# An antibody Fv against a Streptomyces phosphopantetheine-binding protein

The surface covered by this antibody consisted of short helices and connecting loops on a phosphopantetheine-binding protein from Streptomyces. It presented a tyrosine, patches of small and aliphatic side chains, and several acidic residues.

Target sequence: MTPVAAHLAQARDLLRGCLRPPSMSDLISDTDLLAYAGVDSLATIQLIARCEAVLDRPLTPHEAGGLDSITAVAELLATSPAAGTGTSTEGTSERGRA

Starting Fv: VH: QVQLVQSGAEVKKPGSSVKVSCKASGGTLNSFVISWVRQAPGQGLEWMGWIFSKFGNTNYAQKFQGRVIITADESSNTAYMELNSLKSEDTAVYYCAKIDSRRPYGYSGGGKTGLDIWGQGTMVTVSS VL: DIVLTQTPLSLPVSLGDQASISCRSSQSLLHFLNPNNLHWYLQKPGQSPKLLIYKVSNRASGVPDRFSGSGSGTDFTLKISRVEAEDLGVYFCSQADFILRLTFGAGTKLELK

A model of the two together, with the target as the first chain:
């Protein structure tokens, strides 16, 4: 399973929370462009916010502008691991400072 | 390959309506978006609207809002554009065209939105 | 509505010339959703338009590499490195906004001198 494929279910779940009804996400193929599927700007902004919450960081304008399908969300999640990855952000406390 | 074949030329009187058909082959209509574009003689291209029949979603250009109805019949694999209250200014060739509505994996800059397959066009002449 | 202004409206060439066509948007196409959603079409006499370039710089299937596109934001260019007889016709730029509503430029006629 590719890293992108491993994140498709999570991506769909994030989108589901932005839709009315939430079950609309079940009709959307992984590669469908969300705007054509009827996902409006408000839902897209909510999707961006939900992705930011998962990643614990703001998205860049390029990343936000690219969230146009479930696949695109999964690609973002696969290439930008969840909060707590990397030494530059999580648990930056030094051990000797206790 | 997807192909789009349109209905034949029509001559209409002012105040009437026209309904142009666009039959898809080589693909299922509800798997892509159909856009309608017209071109008056010697003029440029003018977008009218699109339908994604999979979701029943439409979007119409403001100029045509209230006069155009775009529909799809999945059983015949055919999209339709109906233009009401015809005027002489509506004399044009009417095209249907497919929008590639999918985003390939790993493609930066988002999905494609170009009109990649066009029908042959339908001449509609409005004269008294 | 976003207005696309093409220049020139008529471009006379000799075969083998390089040609350059400009498309300028009334608003930046760098909006946060679907940035730079700018496409180019060729309509040959008596034919339907044909997609040449999508998303600024990507050639459609079967389009020769003598066609190239560039630009960002408000200014976009289509170049033909060596014009051939089959390249003659009218070139249109088009854009799709964040809700995928389309507009077209007025066209540039590429014709023999």
């Amino acid at each position: 399973m590719t890293p992108v494929a491993a994140h498709l279910a999570q991506a769909r779940d994030l989108l589901r929370g932005c839709l009315r009804p939430p079950s609309m996400s079940d009709l959307i193929s992984d590669t469908d462009l969300l705007a054509y599927a009827g996902v409006d700007s408000l839902a897209t902004i909510q999707l961006i916010a939900r992705c930011e919450a998962v990643l614990d960081r703001p998205l860049t304008p390029h990343e936000a502008g690219g969230l146009d399908s479930i696949t695109a969300v999964a690609e973002l999640l696969a290439t930008s691991p969840a909060a707590g990855t990397g030494t530059s952000t999580e648990g930056t406390s030094e051990r000797g400072r206790a | 390959q997807v192909q789009l074949v349109q209905s034949g030329a029509e001559v209409k009187k002012p105040g009437s309506s026209v309904k142009v058909s666009c039959k898809a082959s080589g693909g299922t209509l509800n798997s892509f978006v159909i856009s309608w574009v017209r071109q008056a003689p010697g003029q440029g291209l003018e977008w009218m609207g699109w339908i994604f029949s999979k979701f029943g979603n439409t979007n119409y250009a403001q100029k045509f809002q209230g006069r155009v109805i775009i529909t799809a019949d999945e059983s015949s694999n055919t999209a339709y554009m109906e233009l009401n209250s015809l005027k002489s200014e509506d004399t044009a060739v009417y095209y249907c065209a497919k929008i590639d509505s999918r985003r390939p994996y790993g493609y930066s800059g988002g999905g494609k939105t170009g009109l990649d397959i066009w029908g042959q066009g339908t001449m509609v002449t409005v004269s008294s | 509505d976003i207005v696309l202004t093409q220049t020139p409206l008529s471009l006379p060439v000799s075969l083998g010339d390089q040609a350059s066509i400009s498309c300028r948007s009334s608003q930046s196409l760098l909006h946060f959703l679907n940035p730079n959603n700018l496409h180019w079409y060729l309509q040959k006499p008596g034919q339907s338009p044909k997609l040449l370039i999508y998303k600024v710089s990507n050639r459609a299937s079967g389009v020769p590499d003598r066609f190239s596109g560039s630009g960002s934001g408000t200014d976009f260019t289509l170049k033909i490195s060596r014009v051939e007889a089959e390249d003659l016709g009218v070139y249109f730029c088009s854009q799709a906004d964040f809700i995928l509503r389309l507009t077209f430029g007025a066209g540039t006629k590429l014709e023999l001198k």

All structures and outcomes were computed with a prediction model that scored the interface; none was measured in the laboratory. Residues are numbered sequentially along each chain, rather than by an antibody convention.

Initially, heavy-chain V33, W50, F52 and I99 and light-chain L100 surrounded target Y36. CDR-H2 also reached target L27 to D32, CDR-H3 extended to target D68 and E75, and CDR-L1 lay against target T44, I48 and G65. Each variant was made from, and compared with, the best design so far, called the incumbent.

## CDR-H3 and the light-chain loops

Variant 1 combined heavy-chain D100G and G109P with light-chain N37S, and was superior by the score, becoming the incumbent. Position 100 only grazed target L33 before and after, and the other two sites made no steady contact. The pose shifted, however: heavy-chain F52 gained packing on target D32 and A37, while CDR-H3 lost backbone hydrogen bonds to target T31 and L33 and a salt bridge to D68. Glycine and proline may have reshaped the loop, but no single mutation could be credited.

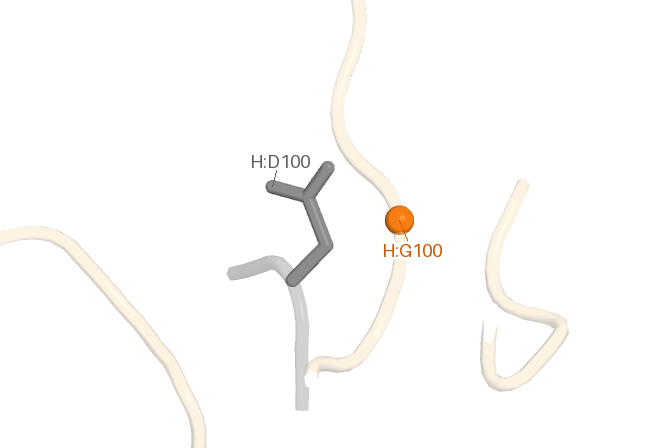
Heavy-chain D100G, with no target residue near enough to draw; close-ups show the old side chain in gray, the new in orange and target residues in blue. These views use one predicted model apiece and draw its polar contacts as dashes; the discussion ignores those that don't recur across predictions.

Variant 2, light-chain L100M in CDR-L3, scored about level and was not retained. Methionine lay against target A35 and Y36 as leucine had, suggesting that either flexible hydrophobic side chain could cover this patch.

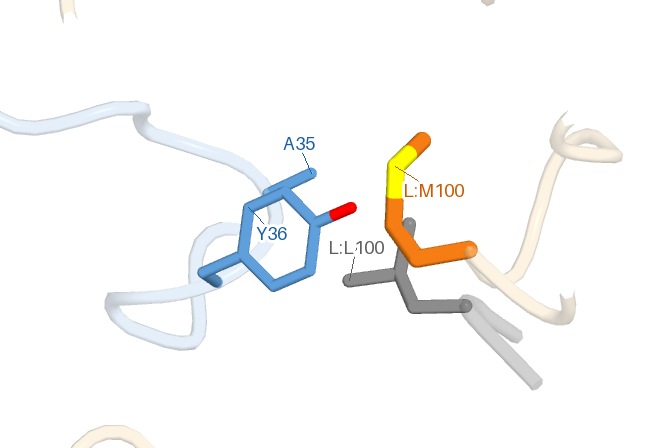
Light-chain L100M beside target A35 and Y36.

With heavy-chain T113G in CDR-H3, variant 3 was more likely to bind, by the model, and became the incumbent. Threonine had only brushed target Y36, whereas glycine formed a hydrogen bond to it through the binder's backbone. Removing the branched side chain plausibly let the main chain approach.

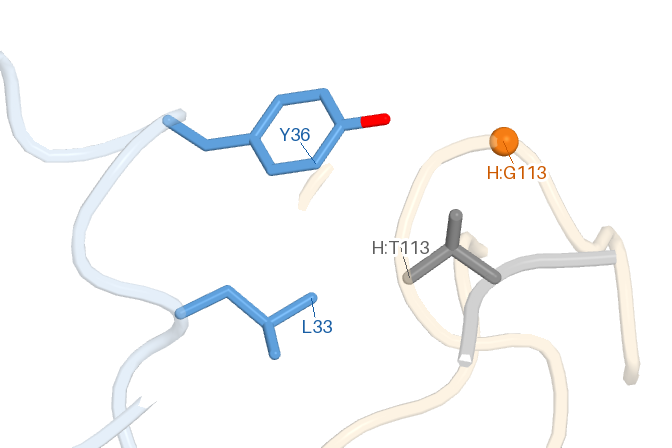
Heavy-chain T113G near target L33 and Y36.

Variant 4, heavy-chain I99R, was far inferior by the score and was discarded. Isoleucine had packed against target Y36; with arginine, the model could not place the antibody reliably. A long, charged side chain was probably hard to accommodate in this hydrophobic cluster.

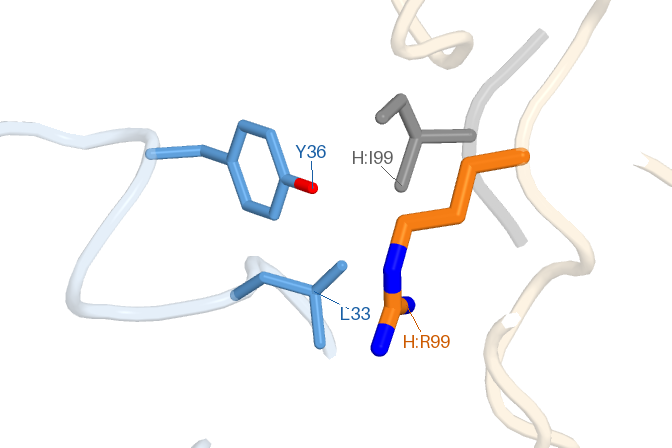
Heavy-chain I99R with target L33 and Y36.

Heavy-chain S101T and K112R, together with light-chain L100M, left variant 5 roughly tied with the incumbent, which stayed. These conservative mutations changed little: position 101 still lacked steady contact, position 112 still skimmed target A35 and Y36, and methionine preserved the packing on that pair.

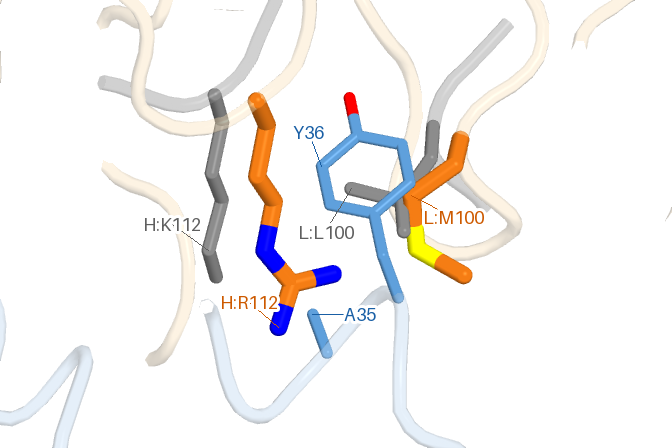
Light-chain L100M and heavy-chain K112R near target A35 and Y36.

## CDR-H2 and the rim of the contact

Variant 6 carried heavy-chain F55T and was less likely to bind, by the model, so it was dropped. The phenylalanine had spanned target L27, I28, D32 and A37, whereas threonine scarcely reached A37. Neighboring heavy-chain K54 also lost its hydrogen bond to the target L27 backbone. The large ring apparently both covered a nonpolar patch and steadied its neighbor.

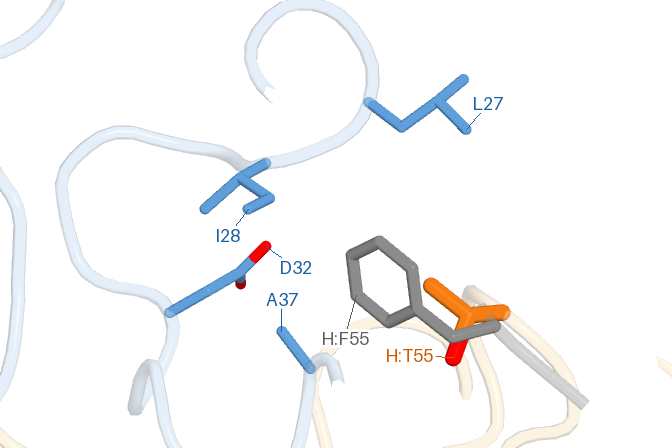
Heavy-chain F55T with target L27, I28, D32 and A37.

Heavy-chain F52M made variant 7 far inferior by the score, and it too was rejected. Phenylalanine had rested against target D32, Y36 and A37, but methionine yielded no dependable pose. Since both are hydrophobic, the site probably needed the broad, rigid face of a ring.

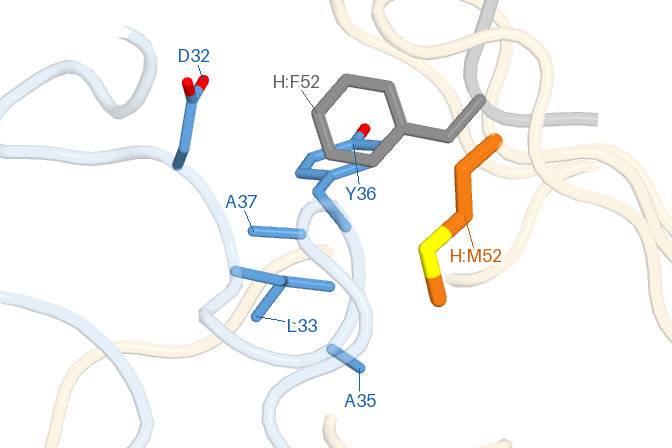
Heavy-chain F52M among target D32, L33, A35, Y36 and A37.

Variant 8 joined heavy-chain V33T to light-chain L33E and L100I, was much less likely to bind by the model, and was set aside. Heavy-chain V33 had contacted target Y36, light-chain L100 had covered A35 and Y36, and light-chain L33 had lain on target S41, T44 and I45. No reliable pose remained. Placing glutamate against an uncharged helix face was a plausible cause, but the added hydroxyl and altered branching beside target Y36 could also have contributed.

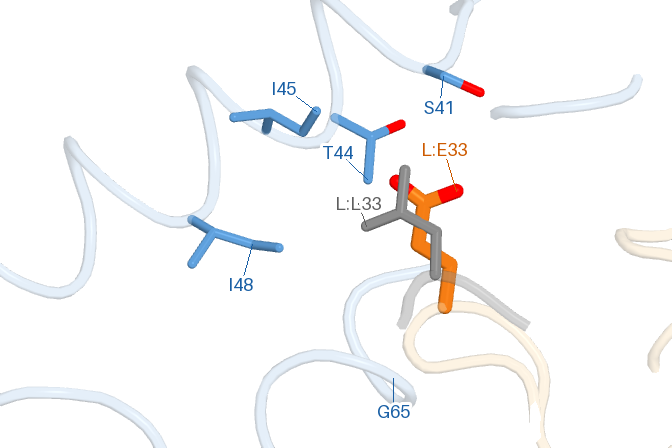
Light-chain L33E with target S41, T44, I45, I48 and G65.

In variant 9, heavy-chain K54Q, G106T and K112Y gave a far inferior score and were not kept. K54 had hydrogen-bonded to target S29 and the L27 backbone and formed a salt bridge with D32. The two CDR-H3 residues had made only glancing contacts. Glutamine cannot supply the salt bridge, which might explain why no convincing pose emerged, although bulkier residues in CDR-H3 might also have disturbed that loop.

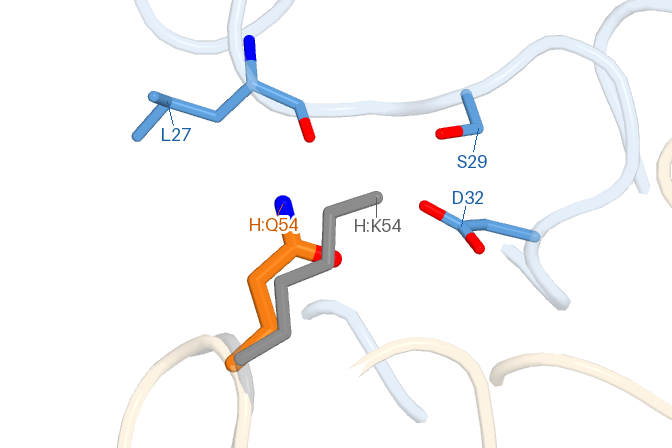
Heavy-chain K54Q with target L27, S29 and D32, the variant overlaid on the earlier design's pose.

## CDR-H3 and its neighbors

Variant 10, comprising heavy-chain I99V and S101T and light-chain N34I, was superior by the score and took over as incumbent. Valine kept the packing on target Y36, threonine gained packing on target T31, and light-chain position 34 remained without steady contact. Heavy-chain K112 acquired a salt bridge to target D68, while heavy-chain G113 lost its hydrogen bond and light-chain F32 lost contact with target I48. The gain could not be assigned to one mutation, but valine, unlike arginine, was evidently tolerated at position 99.

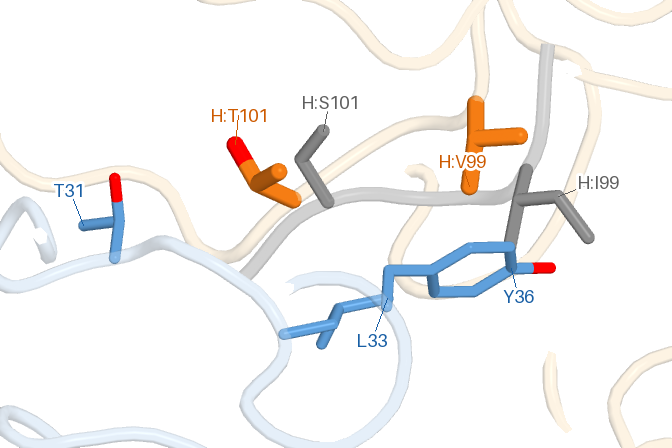
Heavy-chain I99V and S101T with target T31, L33 and Y36.

Heavy-chain K112R alone made no appreciable difference to the score of variant 11 and was not adopted. Arginine gave up lysine's packing on target L33 and salt bridge to D68, merely brushing A35 and Y36. Meanwhile, heavy-chain G113 recovered its hydrogen bond, and heavy-chain T101 moved from target T31 to L33. The loop appeared to have alternative arrangements of similar merit.

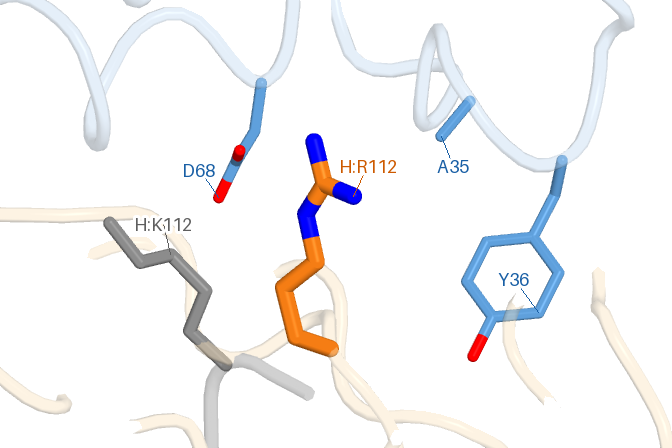
Heavy-chain K112R with target A35, Y36 and D68, the old binder overlaid on the new pose.

Variant 12, with heavy-chain S31P, K54T and G100S, was far less likely to bind, by the model, and was abandoned. S31 and G100 had only grazed target D32 and L33, respectively, while K54 had held its three polar interactions. The model again found no trustworthy pose when the lysine was replaced. This strengthened the case for K54 without proving it, since adding proline or removing glycine can also distort a loop.

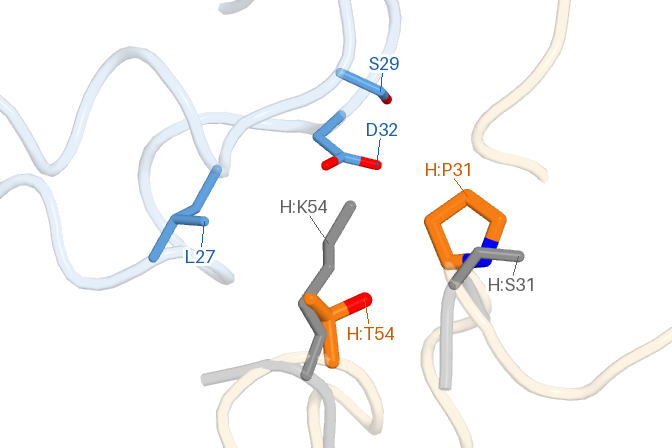
Heavy-chain K54T and S31P near target L27, S29 and D32.

## The light-chain edge and the acidic flank

Light-chain P35Y in CDR-L1 made variant 13 superior by the score, and it became the incumbent. Proline had touched target G65; the longer tyrosine reached P61 and H62, whose rings offer good surfaces for aromatic packing. Light-chain F32 regained target I48, heavy-chain V99 added target L33, and heavy-chain G113 again hydrogen-bonded to target Y36. These gains apparently outweighed the loss of heavy-chain T101's contact with target T31 and K112's salt bridge to D68.

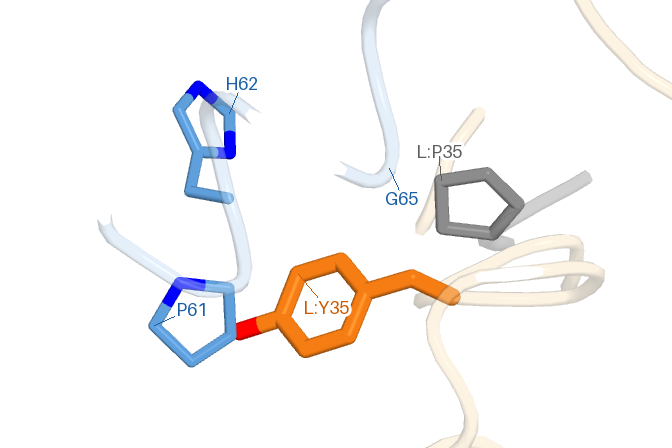
Light-chain P35Y with target P61, H62 and G65.

On this background, heavy-chain K112R in variant 14 scored about the same and was passed over. Lysine had skimmed target Y36 and G65, and arginine skimmed A35 and Y36, so neither offered a firm contact.

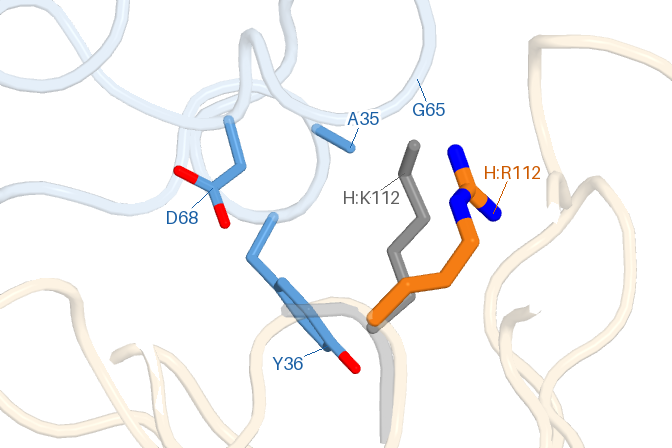
Heavy-chain K112R with target A35, Y36, G65 and D68.

Variant 15 revisited light-chain L100M and was about as likely to bind as the incumbent, by the model, so leucine stayed. Packing on target A35 and Y36 persisted. Heavy-chain K112 gained a hydrogen bond to the target G65 backbone and heavy-chain R102 lost contact with target A72, with no evident net effect.

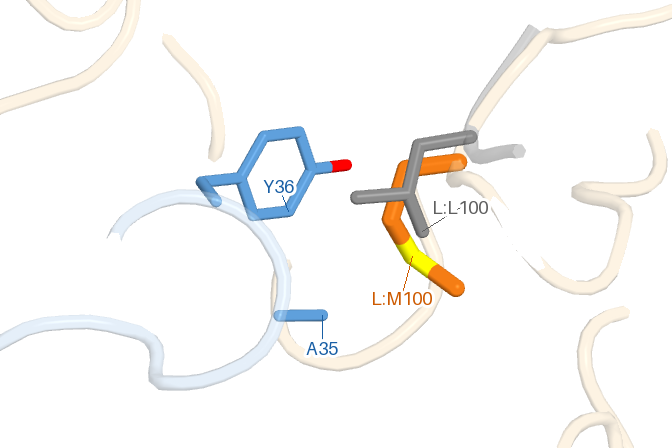
Light-chain L100M against target A35 and Y36.

Variant 16 combined heavy-chain R102L with light-chain A96D and L100M, proved inferior by the score, and was rejected. Arginine had lain along target T71, A72 and E75, forming a salt bridge with E75; leucine made no steady contact. The aspartate brought a charge to the edge of target Y36, where alanine had made no lasting contact. Heavy-chain Y107 gained packing on target E75, but heavy-chain V99 lost target L33 and G113 lost its hydrogen bond. Because L100M alone had been neutral, R102L, A96D or both were the likelier cause.

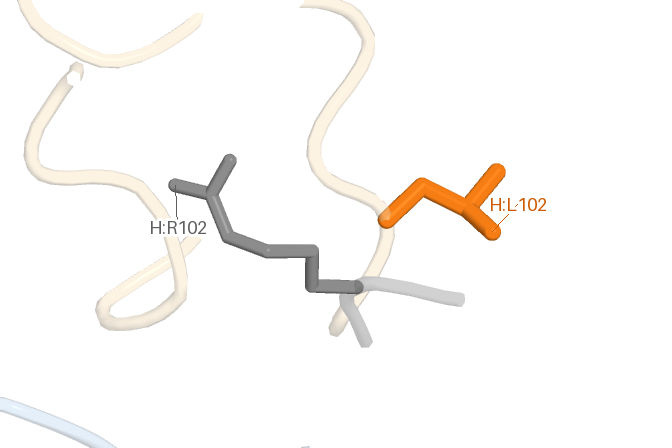
Heavy-chain R102L, with the old binder overlaid on the new pose and no target residue near enough to draw.

## The assembled interface

Variant 13 was the best design overall, far superior to the start by the score and with a confidently predicted interface. It carried heavy-chain I99V, D100G, S101T, G109P and T113G, and light-chain N34I, P35Y and N37S.

Final Fv: VH: QVQLVQSGAEVKKPGSSVKVSCKASGGTLNSFVISWVRQAPGQGLEWMGWIFSKFGNTNYAQKFQGRVIITADESSNTAYMELNSLKSEDTAVYYCAKVGTRRPYGYSPGGKGGLDIWGQGTMVTVSS VL: DIVLTQTPLSLPVSLGDQASISCRSSQSLLHFLIYNSLHWYLQKPGQSPKLLIYKVSNRASGVPDRFSGSGSGTDFTLKISRVEAEDLGVYFCSQADFILRLTFGAGTKLELK

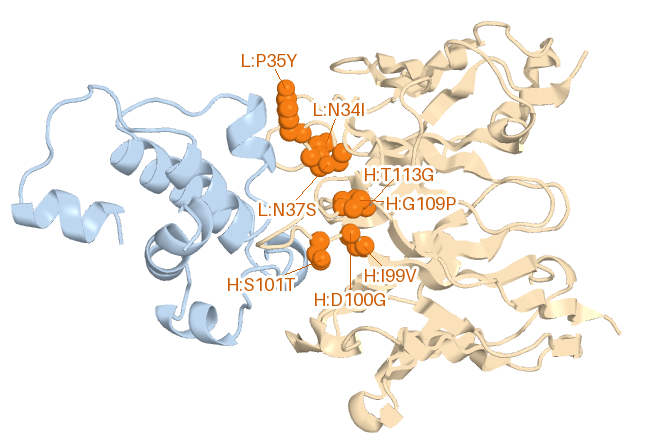
The final complex, with the target in pale blue, the binder in pale orange and side chains that differ from the start as orange spheres.

The predictions favored a hydrophobic enclosure around target Y36, built from heavy-chain V33, W50, F52 and V99 and light-chain L100, which could be leucine or methionine. Glycine at heavy-chain 113 allowed a backbone hydrogen bond to the same tyrosine. Aromatic rings were preferred at heavy-chain 52, at heavy-chain 55 over target L27, I28 and A37, and at light-chain 35 against target P61 and H62. Light-chain F32 and L33 covered the target helix from S41 to I48.

Around this core, the model appeared to favor positive charges facing the target's acids: heavy-chain K54 at D32, heavy-chain R102 at E75 and light-chain K55 at D68. The first two were changed only in combinations, and the third was never tested. The predictions argued most clearly against arginine at heavy-chain 99 and against removing the rings at heavy-chain 52 and 55, and more tentatively against losing those positive charges or placing acidic residues against the hydrophobic contact surface.